Target, an endonuclease from an unclassified Methanosphaera: MEEKAMVDKGNYCIVIEVKEDCDIRIGARGIVHFTSGYYVYVGSALNSLSKRIERHLSDSKRKHWHADYLLLNKNTQIMEVIYTYCTKKIECSIACEILKSSDDYIELFGCSDCNCISHLYYFREYCDAIKSSIASYEKNSYKAYTYLSPHTYGRNSQTHQESME

Starting binder, a 68-residue minibinder: MTLEEIIELLKSNEQESYYKARERAGEVPLEDLKEYLKKLEEKEEEKTSLYKFLELIIYIVEREKKNQ

A model of the two together, with the target as the first chain:
Amino acid sequence: MEEKAMVDKGNYCIVIEVKEDCDIRIGARGIVHFTSGYYVYVGSALNSLSKRIERHLSDSKRKHWHADYLLLNKNTQIMEVIYTYCTKKIECSIACEILKSSDDYIELFGCSDCNCISHLYYFREYCDAIKSSIASYEKNSYKAYTYLSPHTYGRNSQTHQESME
Amino acid sequence: MTLEEIIELLKSNEQESYYKARERAGEVPLEDLKEYLKKLEEKEEEKTSLYKFLELIIYIVEREKKNQ
Repeated sequence: MEEKAMVDKGNYCIVIEVKEDCDIRIGARGIVHFTSGYYVYVGSALNSLSKRIERHLSDSKRKHWHADYLLLNKNTQIMEVIYTYCTKKIECSIACEILKSSDDYIELFGCSDCNCISHLYYFREYCDAIKSSIASYEKNSYKAYTYLSPHTYGRNSQTHQESME
Repeated sequence: MTLEEIIELLKSNEQESYYKARERAGEVPLEDLKEYLKKLEEKEEEKTSLYKFLELIIYIVEREKKNQ
């Protein structure tokens, strides 16, 4: 019997480029410094994985989560999403595996309801961020799926006058 | 797209070139990609951007083929 357990629920890693060293206000946390490079944000969506990922990719949303402040900053760009289908919230297990290979992390980022050290991990190199994210799912016995951001990829970073300026 | 074109894209060390190479890497036999990676290993070039991007592309393509 073929596996068709594609319930729209699961966990995701958003790979984010910070183009230049910068300081960003992250809600009530205040000003946080970001070194240029790549960040992996770990989350879960047990209501709708596809809608949650779509929301993170969107530039037209209200700032609600820590991640929103980061992702809506013009010095950042979503490069890729690595995700898995799963009816369980495994984001802390995923974060633990990513920690082992990360170069640094932003302490307690996105951790209001858990005991994780962080949900945002820093990598100096893009390839390491991607491999770490994929491996984190595989080490937890889940298949990793990858998705290149269509807005970033399709727009080639060159903005039309109608794009976000 | 040929192996040589993939390699040239990856040598640029740019994300857009990586995206183009990754999108079309399936047009090149997987064994040809792996053979080139092995040649880079024999030259002790594992720390180059080319090696890292090629390794990542192979890593991803293998998983895509396994998933059908």

The site spans a helical stretch of the target from Tyr126 to Glu138, the neighbouring strand residues Met79 and Glu80, and a loop running through Thr146 and Leu148. The binder's helix 2 lies against the strand and loop, while its helix 4 follows the helical stretch. All structures and effects on binding here are computed, reflecting a model's judgement of the interface rather than any measurement. Every mutation is in the binder, and each step builds on the working design, the best so far.

Step 1 changes Phe53 to Tyr and Tyr59 to Val, and is predicted to strengthen binding. Tyr53 keeps the old ring's contact with target Cys127. Val59 only grazes target Ile134, where tyrosine lay against both it and Lys131, while binder Asn67 gains contact with target Tyr145. The contacts do not clearly explain the gain. This becomes the working design.

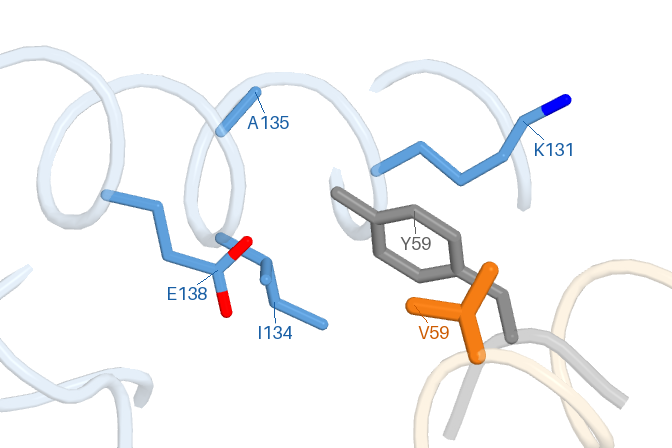
Tyr59 to Val near target Lys131 and Ile134, with the old side chain gray, the new one orange and target residues blue. These views use one predicted model apiece and draw its polar contacts as dashes; the description keeps to bonds found in a majority of the models.

Step 2, Glu23 to Leu with Arg63 to Tyr, comes out far behind in the prediction. Glu23 touched target Tyr153, and Arg63 formed a salt bridge with target Glu138. The model cannot place the variant reliably, perhaps because neutral tyrosine cannot replace that charge pair.

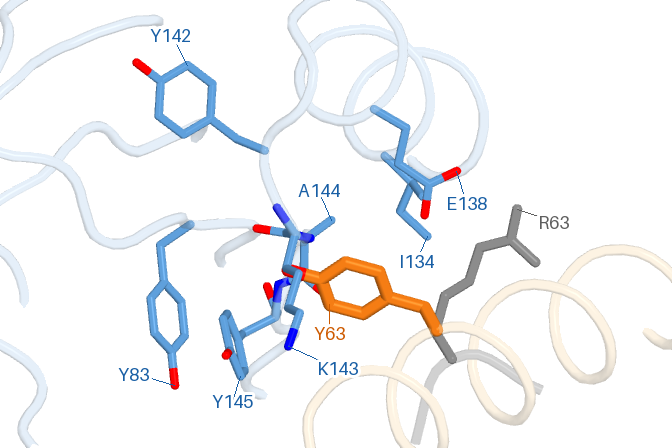
Arg63 to Tyr, overlaid on the earlier pose, near target Ile134 and Glu138.

With Glu16 to Asp and Asn67 to Thr in step 3, the modelled interface deteriorates sharply and no dependable pose emerges. Glu16 had no lasting contact, whereas Asn67 rested against target Tyr145. Both new residues are less favorable in helices than the old or similarly poor, but the cause is unclear.

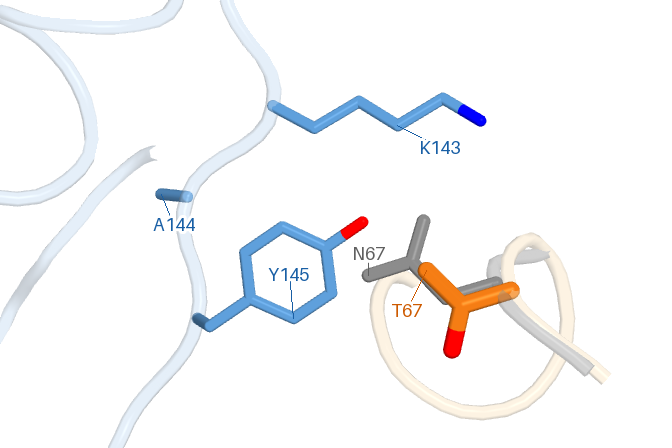
Asn67 to Thr, overlaid on the earlier pose, beside target Lys143, Ala144 and Tyr145.

Step 4 takes Lys52 to Ser and Leu56 to Gln, making the binder much less likely to bind, by the model. Lys52 paired with target Glu125, and Leu56 sat against target Tyr126, Cys127 and Ile130. The binder now docks differently, with Gln56 against target Cys96 and Leu99 and hydrogen bonded to the Ile117 backbone. Losing a charge pair and a nonpolar contact together plausibly unseats it.

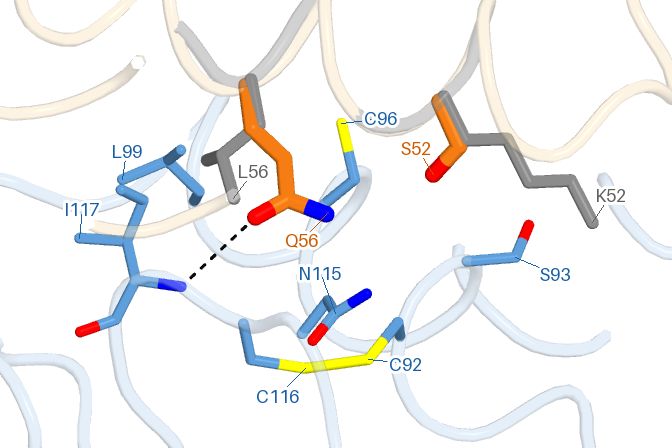
Leu56 to Gln and Lys52 to Ser, with the old binder overlaid on the new pose, near target Cys96, Leu99 and Ile117.

In step 5, Tyr53 to Met and Asn67 to Asp are predicted to weaken binding greatly, leaving the pose uncertain. A flexible chain replaces the ring on target Cys127, and a negative charge replaces the amide on target Tyr145. Either could be responsible.

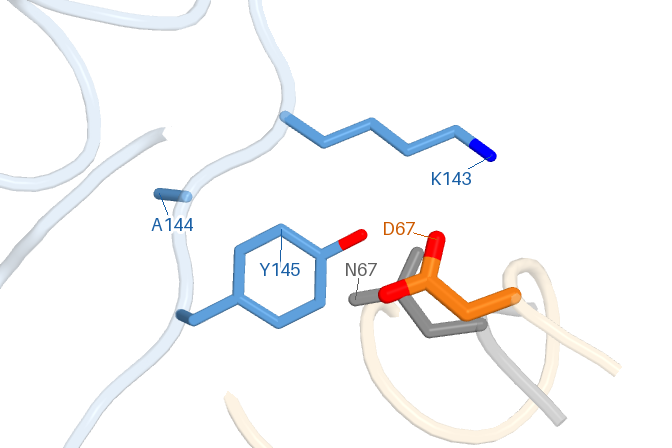
Asn67 to Asp, overlaid on the earlier pose, beside target Lys143 and Tyr145.

Step 6 pairs Glu23 to Arg with Leu56 to Ile and falls far behind in the prediction, without a reliable pose. The charge beside target Tyr153 reverses. Isoleucine stays nonpolar, but branching close to the backbone may fit poorly against target Tyr126, Cys127 and Ile130.

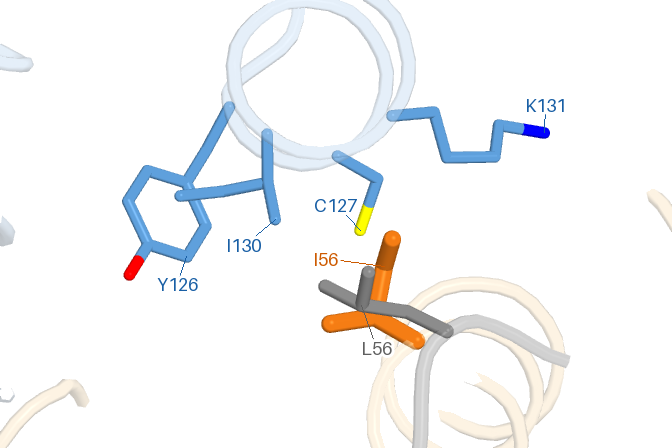
Leu56 to Ile beside target Tyr126, Cys127 and Ile130.

Arg22 to Thr and Glu64 to Asp, in step 7, make binding much less likely, by the model, which settles on no pose. Arg22 formed a salt bridge with target Glu80, hydrogen bonded to Thr146 and touched Leu148, while Glu64 only brushed Thr146. Short, uncharged threonine probably cannot take over arginine's roles.

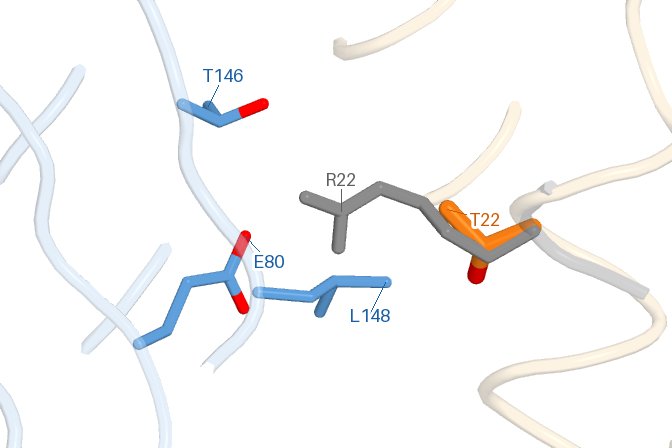
Arg22 to Thr, overlaid on the earlier pose, near target Glu80, Thr146 and Leu148.

Step 8 changes Glu14 to Ser and Tyr19 to Asn, and the modelled interface improves. Position 14, in a loop, makes no lasting contact either way. Asn19 still touches target Leu148 but gives up tyrosine's contact with Thr152 and hydrogen bond to the Met79 backbone. Binder Tyr53 now also reaches target Tyr126, which may compensate. Both mutations are carried forward.

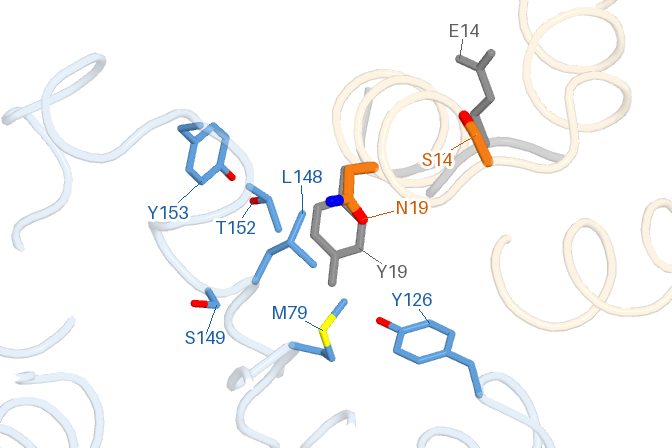
Tyr19 to Asn and Glu14 to Ser, with target Met79, Tyr126 and Leu148.

Step 9, Gln15 to Asn with Val59 to Ala, is predicted to weaken binding severely, and the pose becomes uncertain. Gln15 lay against target Met79, and Val59 just reached target Ile134. Shortening both may leave too little touching these nonpolar residues.

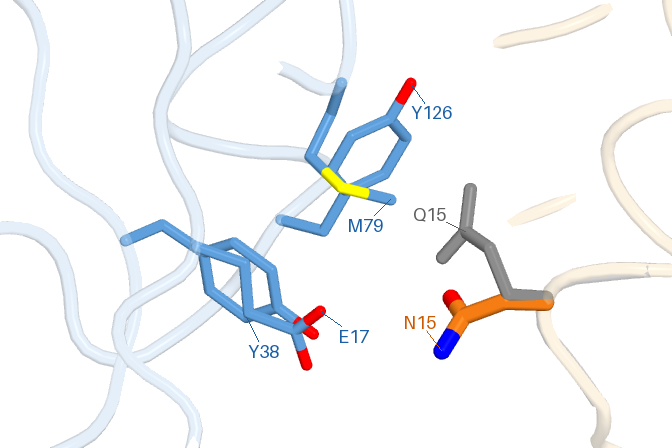
Gln15 to Asn, overlaid on the earlier pose, near target Met79 and Tyr126.

Asn19 to Val and Arg22 to Lys put step 10 far behind in the prediction, with no trustworthy placement. Both old residues touched target Leu148. Lysine keeps the positive charge but lacks arginine's broad guanidinium group, which may be needed to engage target Glu80 and Thr146 together.

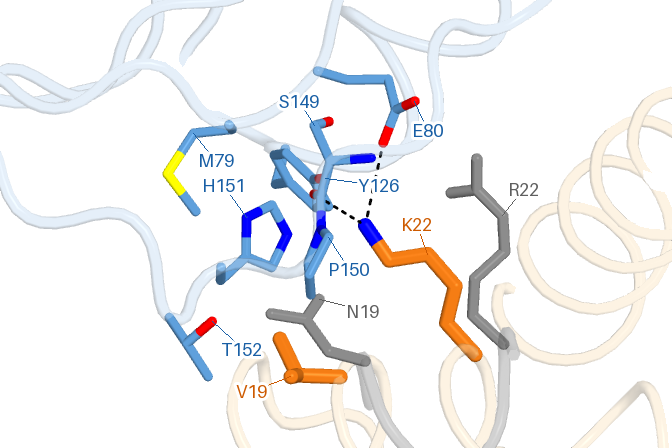
Arg22 to Lys and Asn19 to Val near target Met79, Glu80 and Pro150.

Step 11 takes Gln15 to His and Leu56 to Ala, and the binder is more likely to bind, by the model. The pose shifts. His15 trades target Met79 for contact and a hydrogen bond with Gln77, while Ala56 keeps target Tyr126 and Cys127 but loses Ile130. Binder Tyr18 gains contact with target Met79 and a hydrogen bond to Tyr126, though Asn19 loses target Leu148. The small alanine may let the helices settle differently. This is the new working design.

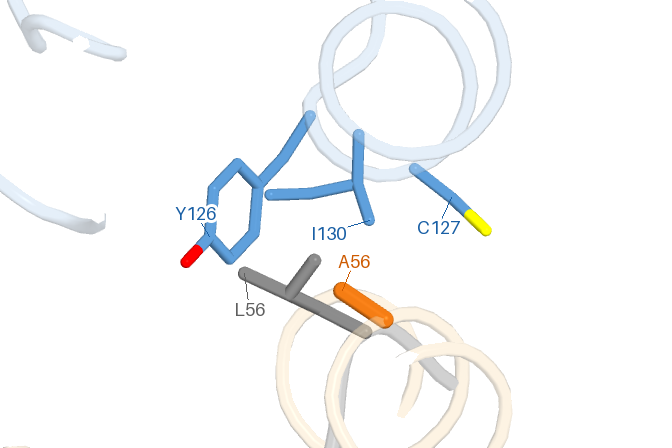
Leu56 to Ala, with the old binder overlaid on the new pose, beside target Tyr126, Cys127 and Ile130.

After Tyr18 to Arg and Asn19 to Thr in step 12, the modelled interface deteriorates. Tyr18 lay against target Met79 and Tyr126 and hydrogen bonded to Glu80 and Tyr126, but Arg18 holds no lasting contact. Position 19 makes none before or after, so the lost tyrosine is the likelier cause.

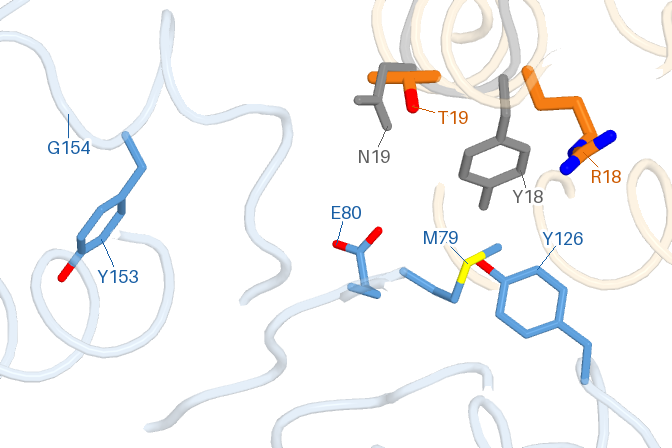
Tyr18 to Arg and Asn19 to Thr near target Met79, Glu80 and Tyr126.

Step 13, Ile60 to Glu with Glu64 to Asp, is predicted to weaken binding greatly. Ile60 nestled among target Glu80, Ile130 and Thr146; in a shifted pose, Glu60 instead hydrogen bonds to Thr146 and Ser149. The shorter Asp64 loses its predecessor's hydrogen bond to Thr146. An acid probably suits the space between an acid and an isoleucine poorly.

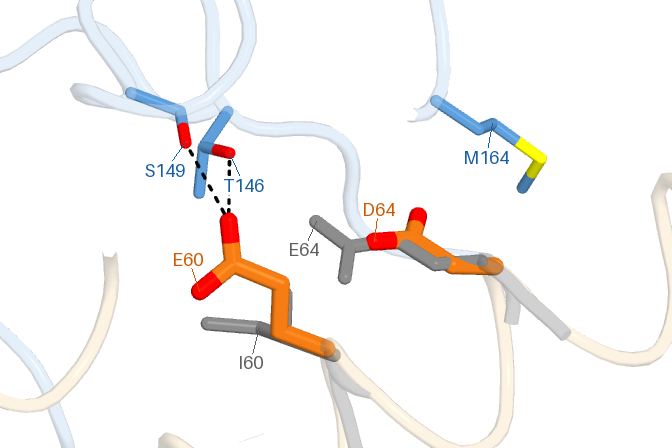
Ile60 to Glu and Glu64 to Asp, with the old binder overlaid on the new pose, near target Thr146 and Ser149.

Step 14 changes Tyr18 to Gln and Asn19 to Gln, and comes out behind in the prediction. Gln18 keeps none of tyrosine's contacts, and Gln19 only skims target Met79. A flexible amide seems a poor substitute for a ring that both packs and hydrogen bonds.

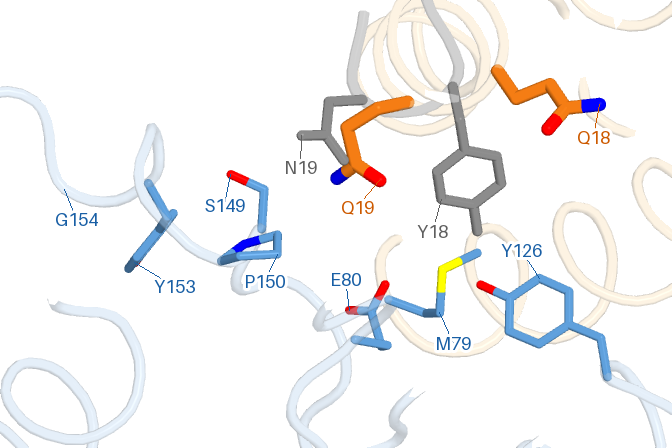
Tyr18 to Gln and Asn19 to Gln near target Met79, Glu80 and Tyr126.

His15 to Gln and Val59 to Tyr, in step 15, leave predicted binding essentially unchanged. Gln15 still touches target Gln77, but hydrogen bonds to the Ile78 backbone instead. Tyr59 adds target Cys127 to valine's contacts with Ile130 and Lys131, while binder Asn67 loses its bond to the target Ala144 backbone. Gains and losses may cancel, and the working design stays.

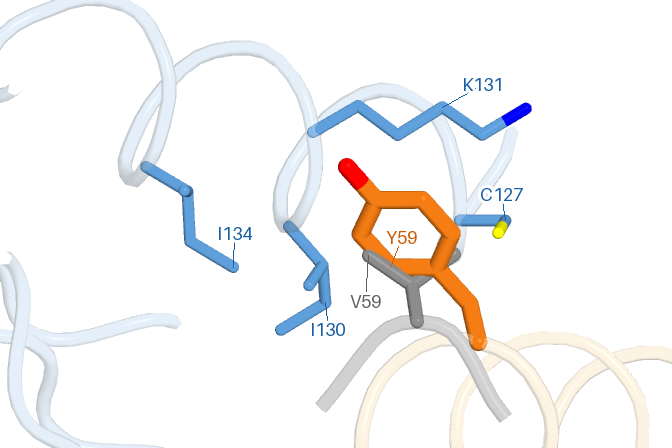
Val59 to Tyr beside target Cys127, Ile130 and Lys131.

With Tyr18 to Arg and Asn67 to Thr, step 16 is less likely to bind, by the model. In a shifted pose, Arg18 touches target Met79 and bonds to the Ile78 and Met79 backbone, but misses Glu80 and Tyr126. Thr67 loses the bond to target Ala144, and binder Lys52 its salt bridge with target Glu125. The new backbone bonds apparently do not cover these losses.

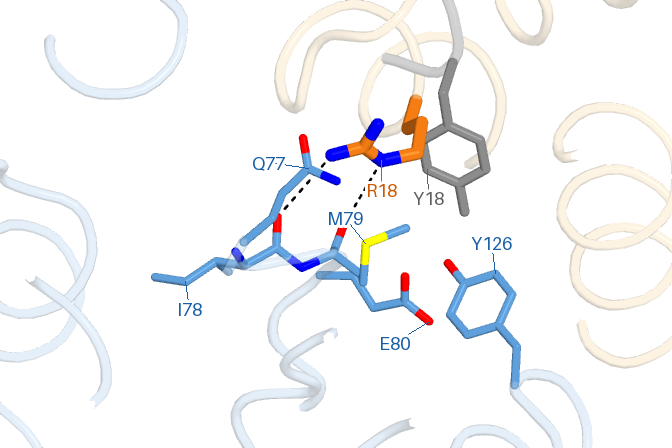
Tyr18 to Arg near target Ile78, Met79, Glu80 and Tyr126.

Step 17, Tyr53 to Phe with Val59 to Tyr, is predicted to weaken binding. The pose shifts, with Phe53 still against target Met79 and Tyr126, and Tyr59 trading target Ile130 for Ile134. This reverses step 1 and again favors the Tyr53 and Val59 pair, though the contacts do not show why.

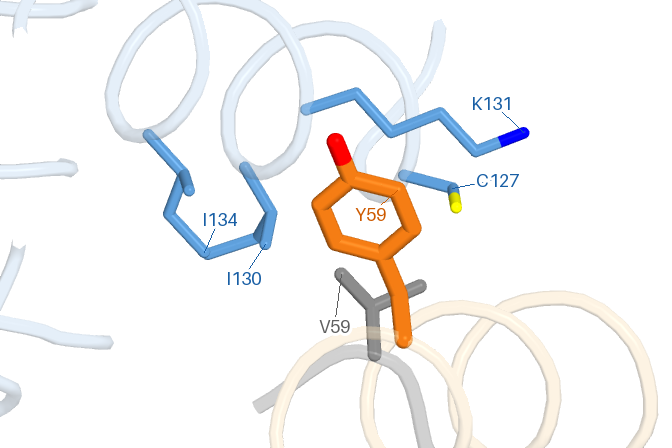
Val59 to Tyr near target Ile130, Lys131 and Ile134.

In step 18, Ile60 to Tyr and Glu64 to Phe make the modelled interface deteriorate badly, with no reliable pose. Two large rings may crowd target Thr146, which both old residues touched, and phenylalanine cannot supply glutamate's hydrogen bond.

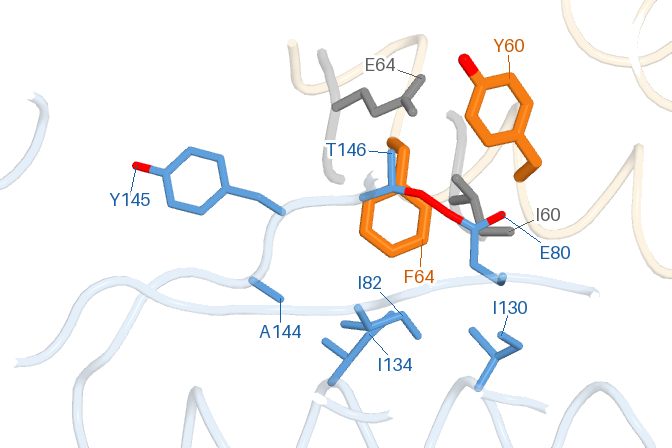
Glu64 to Phe and Ile60 to Tyr near target Glu80, Ile130 and Thr146.

Step 19 changes Asn19 to Ile and Glu23 to Ile, and lands far behind in the prediction, its pose unresolved. Asn19 had no lasting contact and Glu23 only touched target Pro150, which hardly explains so large a drop.

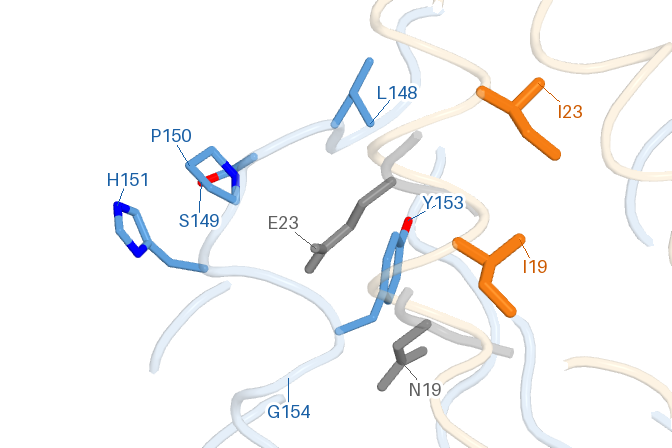
Glu23 to Ile and Asn19 to Ile, overlaid on the earlier pose, near target Leu148 and Pro150.

The best design is that of step 11, combining Ser14, His15, Asn19, Tyr53, Ala56 and Val59. It comes out far ahead of the start in the prediction, with a confidently modelled interface.

Final binder: MTLEEIIELLKSNSHESYNKARERAGEVPLEDLKEYLKKLEEKEEEKTSLYKYLEAIIVIVEREKKNQ

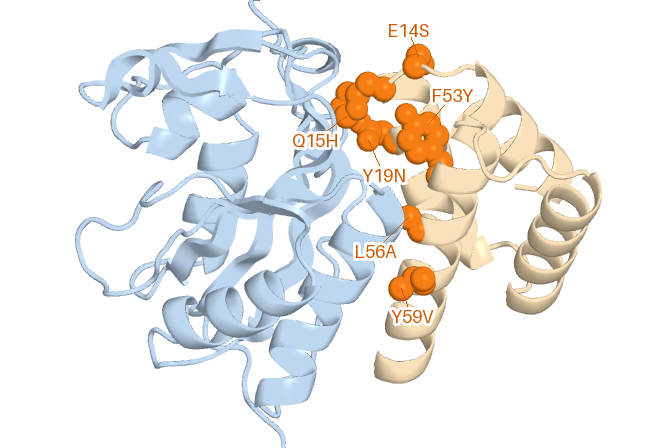
The final complex, with the target pale blue, the binder pale orange and side chains that differ from the start as orange spheres.

The predictions favor a binder with a nonpolar centre and polar edges, although every mutation came paired, so individual preferences are inferences. Tyrosines at binder positions 18 and 53 cover target Met79 and Tyr126, with Tyr18 also hydrogen bonding. Compact nonpolar Ala56, Val59 and Ile60 follow the target from Tyr126 to Lys131. Around them, binder Arg22, Lys52 and Arg63 pair with target Glu80, Glu125 and Glu138, while binder His15, Glu64 and Asn67 hydrogen bond to target Gln77, Thr146 and the Ala144 backbone.

The predictions disfavor replacing binder Tyr18 or those basic residues, even Arg22 with lysine. They also argue against glutamine or isoleucine at 56, an acid or large ring at 60, and shortening Glu64. Glu23 and Asn67 are best kept, since every variant replacing either fell behind in the prediction.